Student: The target is shikimate kinase from the Bacteroidota/Chlorobiota group: MKRIYIIGFMGVGKSTAGKKLASRLGWEFLDTDATFEKKYKVSINTFFEKYGEKLFRKLEHDVLKSTFNLNNYVISTGGGMPCYLDAMYQINRNGISVYLDMNENAILHRLQNSKQKRPLVVYKPENELTDFIKEKLIDRIPYYSQATISVPAISFNLDELLKRIKSI

The starting minibinder is: MEEEIERVVDRFIESNRRFKFGEIDLDEYIRAFWDALEDLSELYARGDPEERREARAAAKKLVKLFFRMFSL

Predicted complex (target, then binder):
């Protein structure tokens, strides 16, 4: 067992869970978004703005491939990485994938509970935000569900995850 | 006012980075997003036509960054 990949939607706690898992295993931890920014010496937001999504996904995939020579690493991916090119196939060939699952209702509930407090006159994104997040998650679930292991993000149980990993 | 708009934008860009790397949680990030739009709306209300155009452009940029975060 050489590599464990933590996948899931943005904001579900992949880096926190991944660092805890790596510490318990005595392994190293790597975040592919951080690796991307270090390699290209640019923030992902700036990169996306200047060069667009298509090039970002190509270079993001190159960062993924660069992890396949690492041993005893827990790797947290960006939320979209599993969904492009043949990323899930490559991840599952090169390690164990763990989907950190925060279901649609939990994410939407958090969005709905964080409302504006003062008038907005410059933009009113509320309806578009909820629909956009919902569509993104629905589009990505078929990729995340290809993970070897799926565990809840809420009430994350590291001991149970370790048992499931060892039983492979 | 241009400096005030820039400070709002820079603060949200930092919140965007902190959320990406797990330094703040989703609830904190969404609050930061609403705070930024609310601040820009107050600046818009006080602005002349040029300052209003700048505040609206900044708001569109922040919304684009927010949606992009969930596209990454």
């Amino acid at each position: 067992m050489k590599r464990i990949y933590i996948i899931g939607f943005m904001g579900v706690g992949k880096s926190t869970a991944g660092k805890k898992l790596a510490s318990r295993l005595g392994w190293e931890f790597l975040d592919t978004d951080a690796t991307f920014e270090k390699k290209y010496k640019v923030s992902i937001n700036t990169f996306f703005e200047k060069y667009g999504e298509k090039l970002f996904r190509k270079l993001e995939h190159d960062v993924l491939k660069s992890t396949f020579n690492l041993n005893n690493y827990v790797i947290s991916t960006g939320g979209g990485m599993p969904c492009y090119l043949d990323a899930m196939y490559q991840i599952n060939r090169n390690g164990i994938s763990v989907y950190l699952d925060m279901n649609e209702n939990a994410i939407l509930h958090r969005l709905q509970n964080s409302k504006q407090k003062r008038p907005l006159v410059v933009y009113k994104p509320e309806n578009e935000l909820t629909d956009f997040i919902k569509e993104k998650l629905i589009d990505r679930i078929p990729y995340y569900s290809q993970a070897t292991i799926s565990v809840p993000a809420i009430s994350f149980n590291l001991d149970e995850l370790l048992k499931r990993i060892k039983s492979i | 006012m241009e400096e005030e708009i820039e400070r709002v934008v820079d603060r949200f860009i930092e919140s965007n980075r902190r959320f990406k790397f797990g330094e703040i949680d989703l609830d904190e990030y969404i609050r930061a997003f609403w705070d930024a739009l609310e601040d820009l709306s107050e600046l818009y209300a006080r602005g002349d036509p040029e300052e209003r155009r700048e505040a609206r452009a900044a708001a569109k940029k922040l919304v684009k960054l927010f949606f992009r975060m969930f596209s990454l």

Tutor: Every structure and binding outcome here comes from computation, not experiment.

Student: How do S71Y and L72M alter the way the binder recognises the target?

Tutor: Predicted recognition worsens. At the binder's tail, Tyr71 adds hydrogen bonds to target Glu53 and Tyr84, but Met72 loses leucine's contacts with target Phe48 and Arg57. Those losses may outweigh the gains, though either mutation could be responsible.

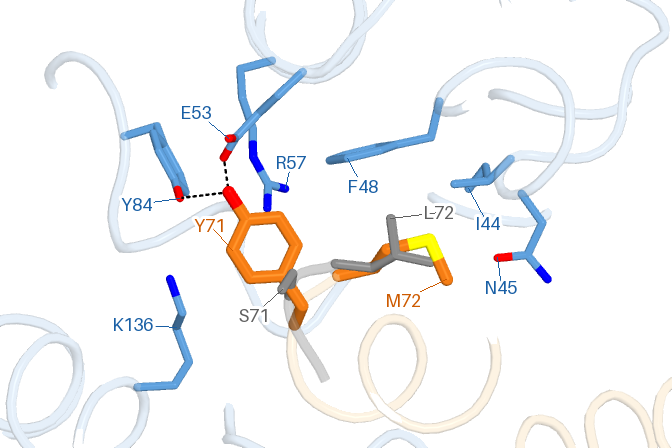
S71Y and L72M near target Ile44, Phe48, Glu53 and Arg57, with old side chains gray, new ones orange and target residues blue. In every panel, a dashed line is a polar contact in that particular model; only those that persist from model to model count as bonds in the text.

Student: Do W34Y and E38G, in the second helix, strengthen or weaken the complex?

Tutor: Neither, by prediction. Tyr34 covers the same target residues as tryptophan, including Leu120 and Pro125. Gly38 gives up a salt bridge to target Arg118, which gains a backbone hydrogen bond with binder Asp35, perhaps compensating.

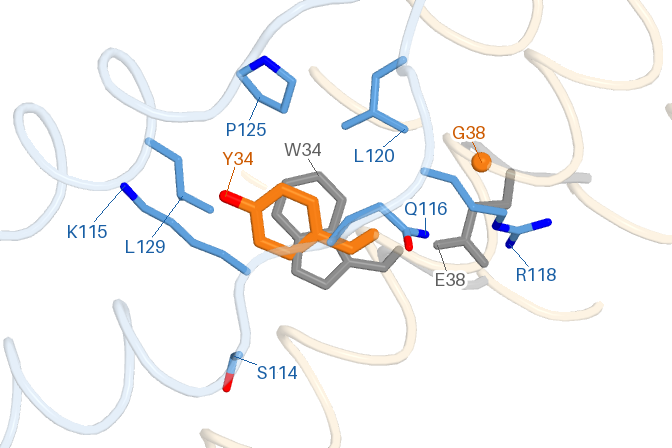
W34Y and E38G beside target Gln116, Arg118, Leu120 and Pro125.

Student: Does S71Q weaken the interaction?

Tutor: No, the modelled interaction is essentially unaffected. Binder residue 71 holds target Arg57 and Arg140 through its backbone, which glutamine does as well as serine.

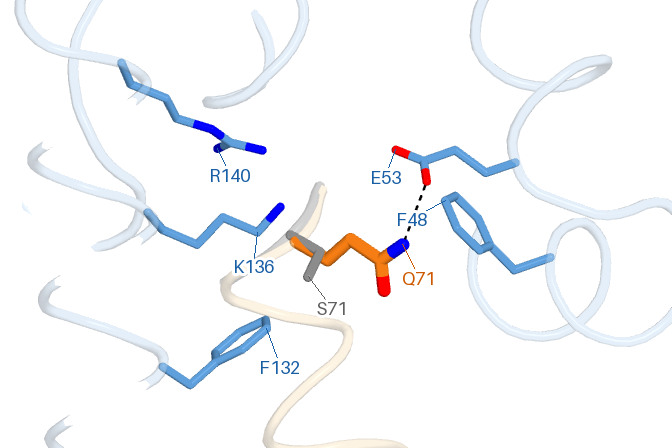
S71Q near target Phe48, Glu53 and Arg140.

Student: How do E38G and R68M alter recognition?

Tutor: Predicted recognition is unchanged. Met68, in the third helix, trades a salt bridge with target Glu49 for packing against it and Asn45, while Gly38 drops the bridge to target Arg118. Neither bridge seems essential.

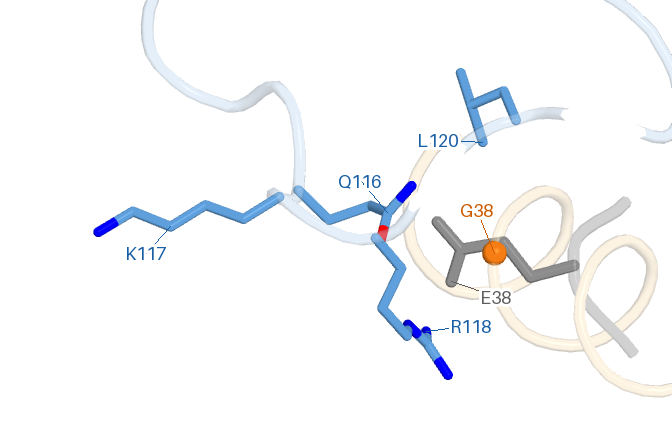
E38G beside target Gln116, Lys117, Arg118 and Leu120.

Student: Do A55F and V63F strengthen or weaken the complex?

Tutor: They are predicted to weaken it. In the third helix, Phe55 finds no lasting partner, and Phe63 leaves target Tyr123 for Val122, Pro125 and Leu129. The extra bulk may fit poorly, but I can't say at which position.

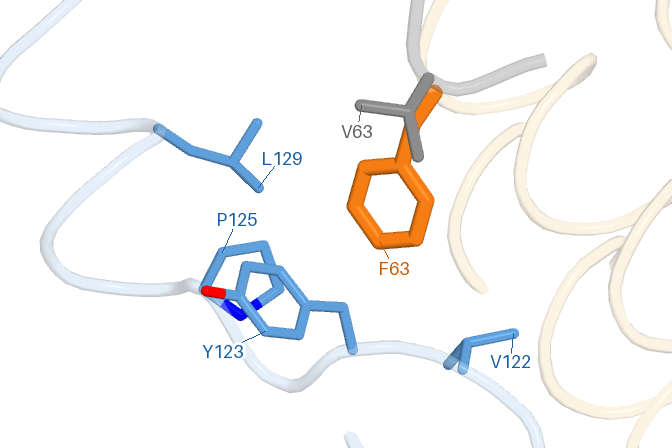
V63F among target Val122, Tyr123, Pro125 and Leu129.

Student: Does E38L weaken the interaction?

Tutor: No, it is expected to be essentially unaffected. Leucine keeps only the contact with target Leu120, losing glutamate's bonds to Lys117 and Arg118. Exposed polar bonds often add little, because water competes for them.

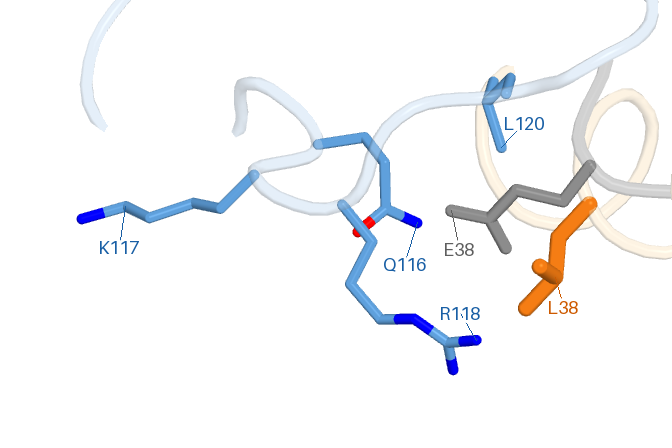
E38L beside target Lys117, Arg118 and Leu120.

Student: How do E42V and Y44R alter recognition?

Tutor: It stays level in the model. Val42 loses a salt bridge to target Arg118, and Arg44 largely lets go of target Val121 and Val122. Binder Asp35 and Trp34 pick up contacts with that same loop, possibly offsetting this.

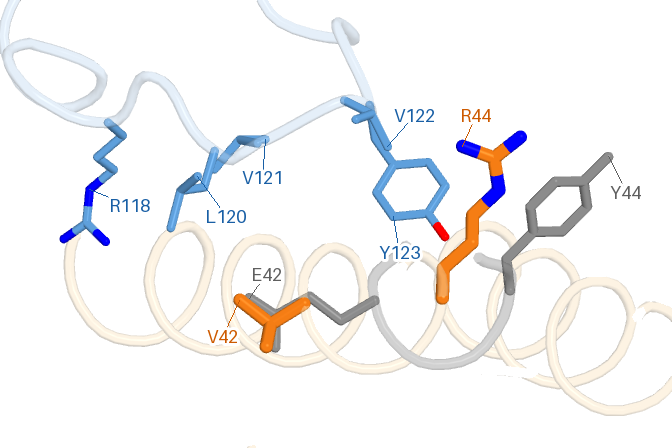
E42V and Y44R near target Arg118, Val121 and Val122.

Student: Does D39E strengthen or weaken the complex?

Tutor: It does neither in the prediction. The longer side chain keeps its charge but loses the salt bridge to target Arg118. With binder Glu38 and Glu42 also pairing there, this bridge is probably redundant.

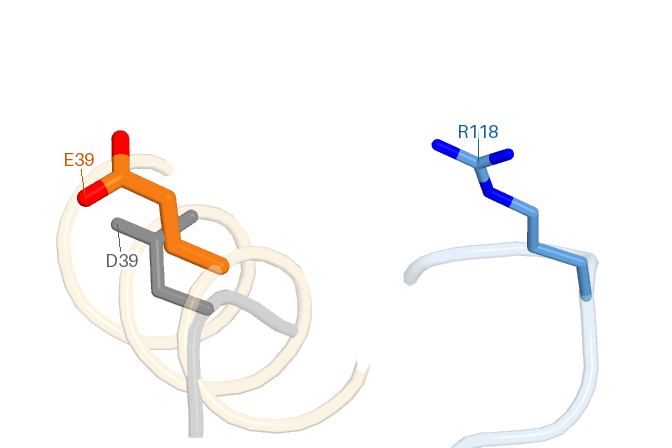
D39E near target Arg118.

Student: Does F70L weaken the interaction?

Tutor: No, the computed interaction holds. Leucine, near the binder's tail, rests against target Phe9 as phenylalanine does, suggesting that a hydrophobic side chain suffices without a ring.

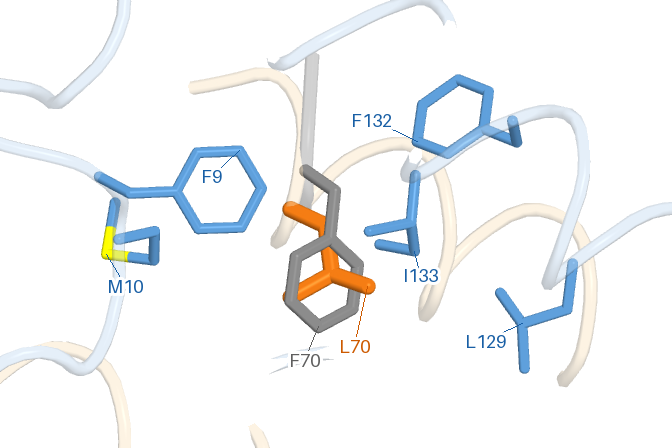
F70L near target Phe9, Met10 and Phe132.

Student: How do K64L and M69P alter recognition?

Tutor: Predicted recognition worsens. Leu64 loses lysine's salt bridge to target Glu49. Pro69 still touches target Met10, but proline lacks a backbone hydrogen-bond donor and may distort the third helix. Either could account for the drop.

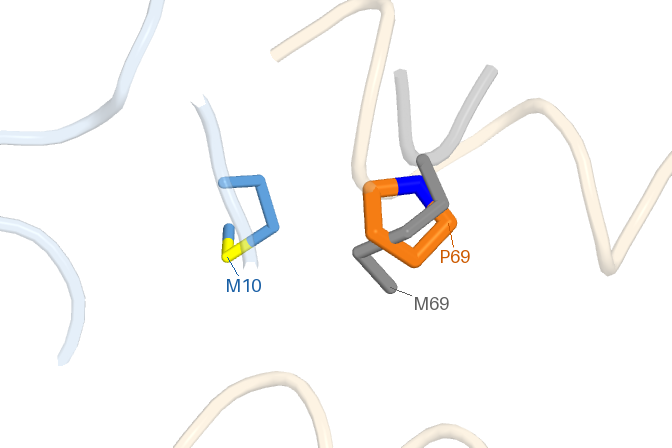
M69P beside target Met10.

Student: Does I30F strengthen or weaken the complex?

Tutor: It strengthens it greatly, by prediction. In the second helix, Phe30 keeps isoleucine's contacts with target Arg110 and Leu111 but leaves Ser114. That serine now hydrogen-bonds with binder Asp27, and binder Trp34 engages target Leu111. The flat ring probably fills this site better and helps its neighbours settle. This design replaces the starting sequence as the baseline.

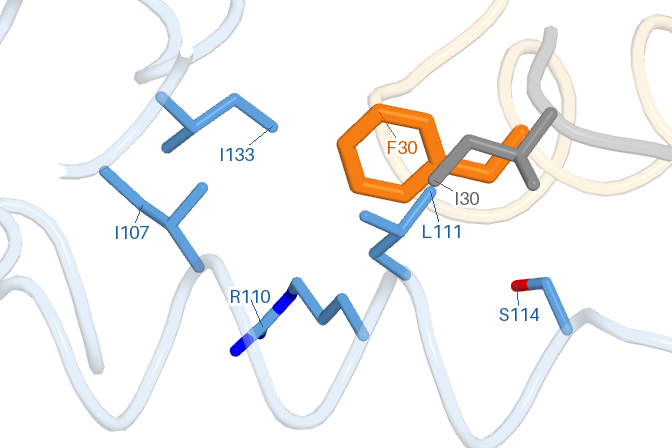
I30F among target Ile107, Arg110, Leu111, Ser114 and Ile133.

Student: Do G22D and E38G weaken the interaction?

Tutor: No, the modelled interaction tightens. Asp22, in a binder loop that position 22 previously held clear of steady contact, hydrogen-bonds to the backbone of target Ser15 and Thr16. Gly38 sheds its bridge to target Arg118, and binder Asp35 gains a backbone hydrogen bond there. This design alone can't apportion the credit, and both mutations join the baseline.

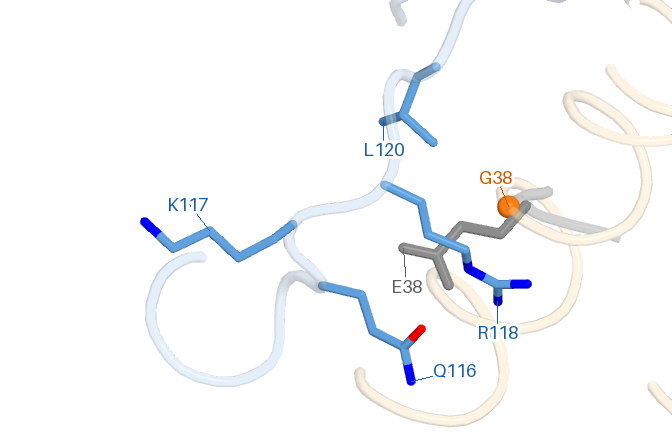
E38G beside target Gln116, Arg118 and Leu120.

Student: How does K60Y alter recognition?

Tutor: Predicted recognition is unchanged. Both side chains lie against target Tyr123 from the third helix, and the ring finds no additional partner.

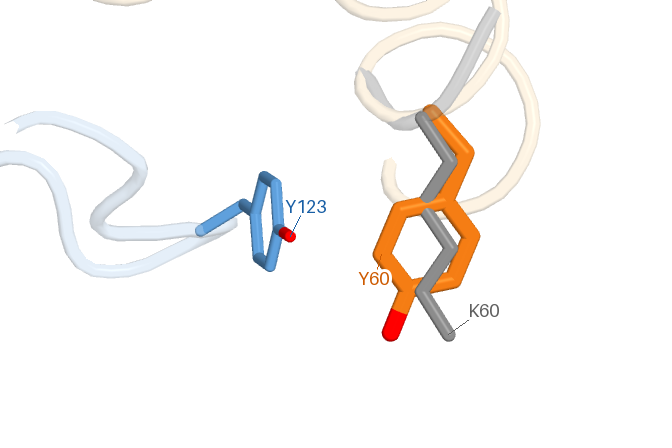
K60Y beside target Tyr123.

Student: Do D22P and F30W strengthen or weaken the complex?

Tutor: They weaken it sharply in the model. Pro22 loses the hydrogen bonds to target Ser15 and Thr16. Trp30 misses target Ile133, which Phe30 reaches in the current baseline, and binder Leu26 and Asp27 stop packing against target Arg110. Tryptophan may be too large, or proline may bend the loop unfavourably.

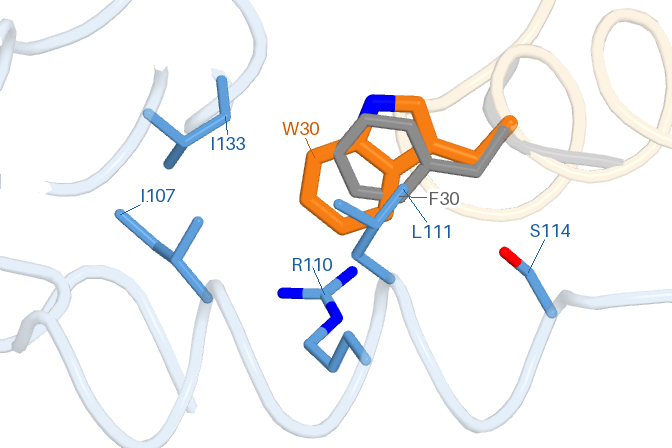
F30W among target Ile107, Arg110, Leu111 and Ile133.

Student: Does F30Y weaken the interaction?

Tutor: Yes, it is predicted to. Tyr30 loses target Ile107 and Ile133, and binder Asp27 loses its hydrogen bond to target Ser114. The only addition is a hydroxyl, which is probably unwelcome among those hydrophobic side chains.

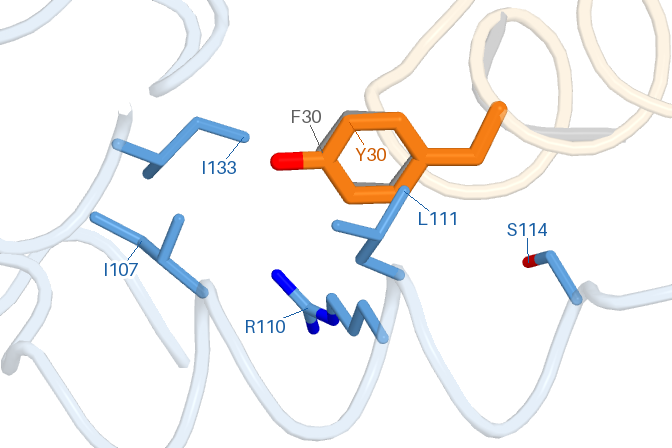
F30Y among target Ile107, Leu111, Ser114 and Ile133.

Student: How do W34Y and R68Y alter recognition?

Tutor: Computed recognition worsens. Tyr34 loses the hydrogen bond to target Leu111 and contact with Pro125 and Glu126, while Tyr68 loses a hydrogen bond to target Asn45. W34Y is tolerated in the earlier pairing, so either the cost lies with Tyr68 or tryptophan matters more on this baseline.

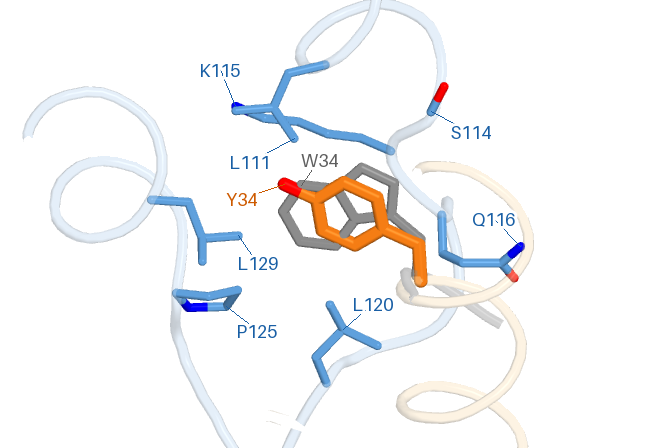
W34Y among target Leu111, Leu120, Pro125 and Leu129.

Student: Does D22G strengthen or weaken the complex?

Tutor: Neither, by prediction, although the hydrogen bonds to target Ser15 and Thr16 vanish. Asp22 therefore seems dispensable. That hints that E38G contributes to their joint gain, though it shows no benefit in pairings made before Phe30, and the contacts don't explain why. The baseline keeps Asp22.

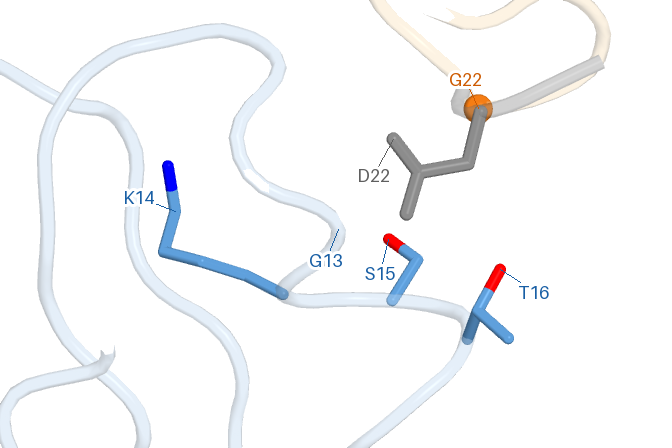
D22G near target Gly13, Ser15 and Thr16.

Student: Which design is best overall?

Tutor: The one carrying I30F, G22D and E38G, predicted to bind far better than the start: MEEEIERVVDRFIESNRRFKFDEIDLDEYFRAFWDALGDLSELYARGDPEERREARAAAKKLVKLFFRMFSL

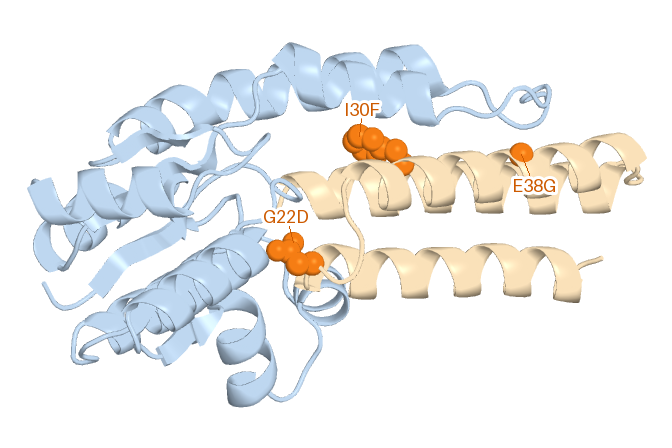
The final complex, with the target pale blue, the binder pale orange and side chains that differ from the start as orange spheres.

Student: What does this target want from a binder?

Tutor: Above all, the predictions favor phenylalanine at binder position 30, against target Ile107, Arg110, Leu111 and Ile133. They favor keeping Trp34 beside it, spanning target Leu111, Leu120 and Pro125. At the other end, binder position 70 takes phenylalanine or leucine against target Phe9, while residue 71 and Leu72 supply backbone hydrogen bonds to target Arg57.

Individual salt bridges to target Arg118 appear optional, and binder position 38 can be as small as glycine. Position 22 accepts aspartate or glycine, and position 60 lysine or tyrosine.

The predictions argue against tyrosine at binder position 30. With less certainty, because these changes come in pairs, they also disfavor tryptophan there, proline at 22 or 69, leucine at 64, methionine at 72, and aromatic rings at 55, 63, 68 or 71.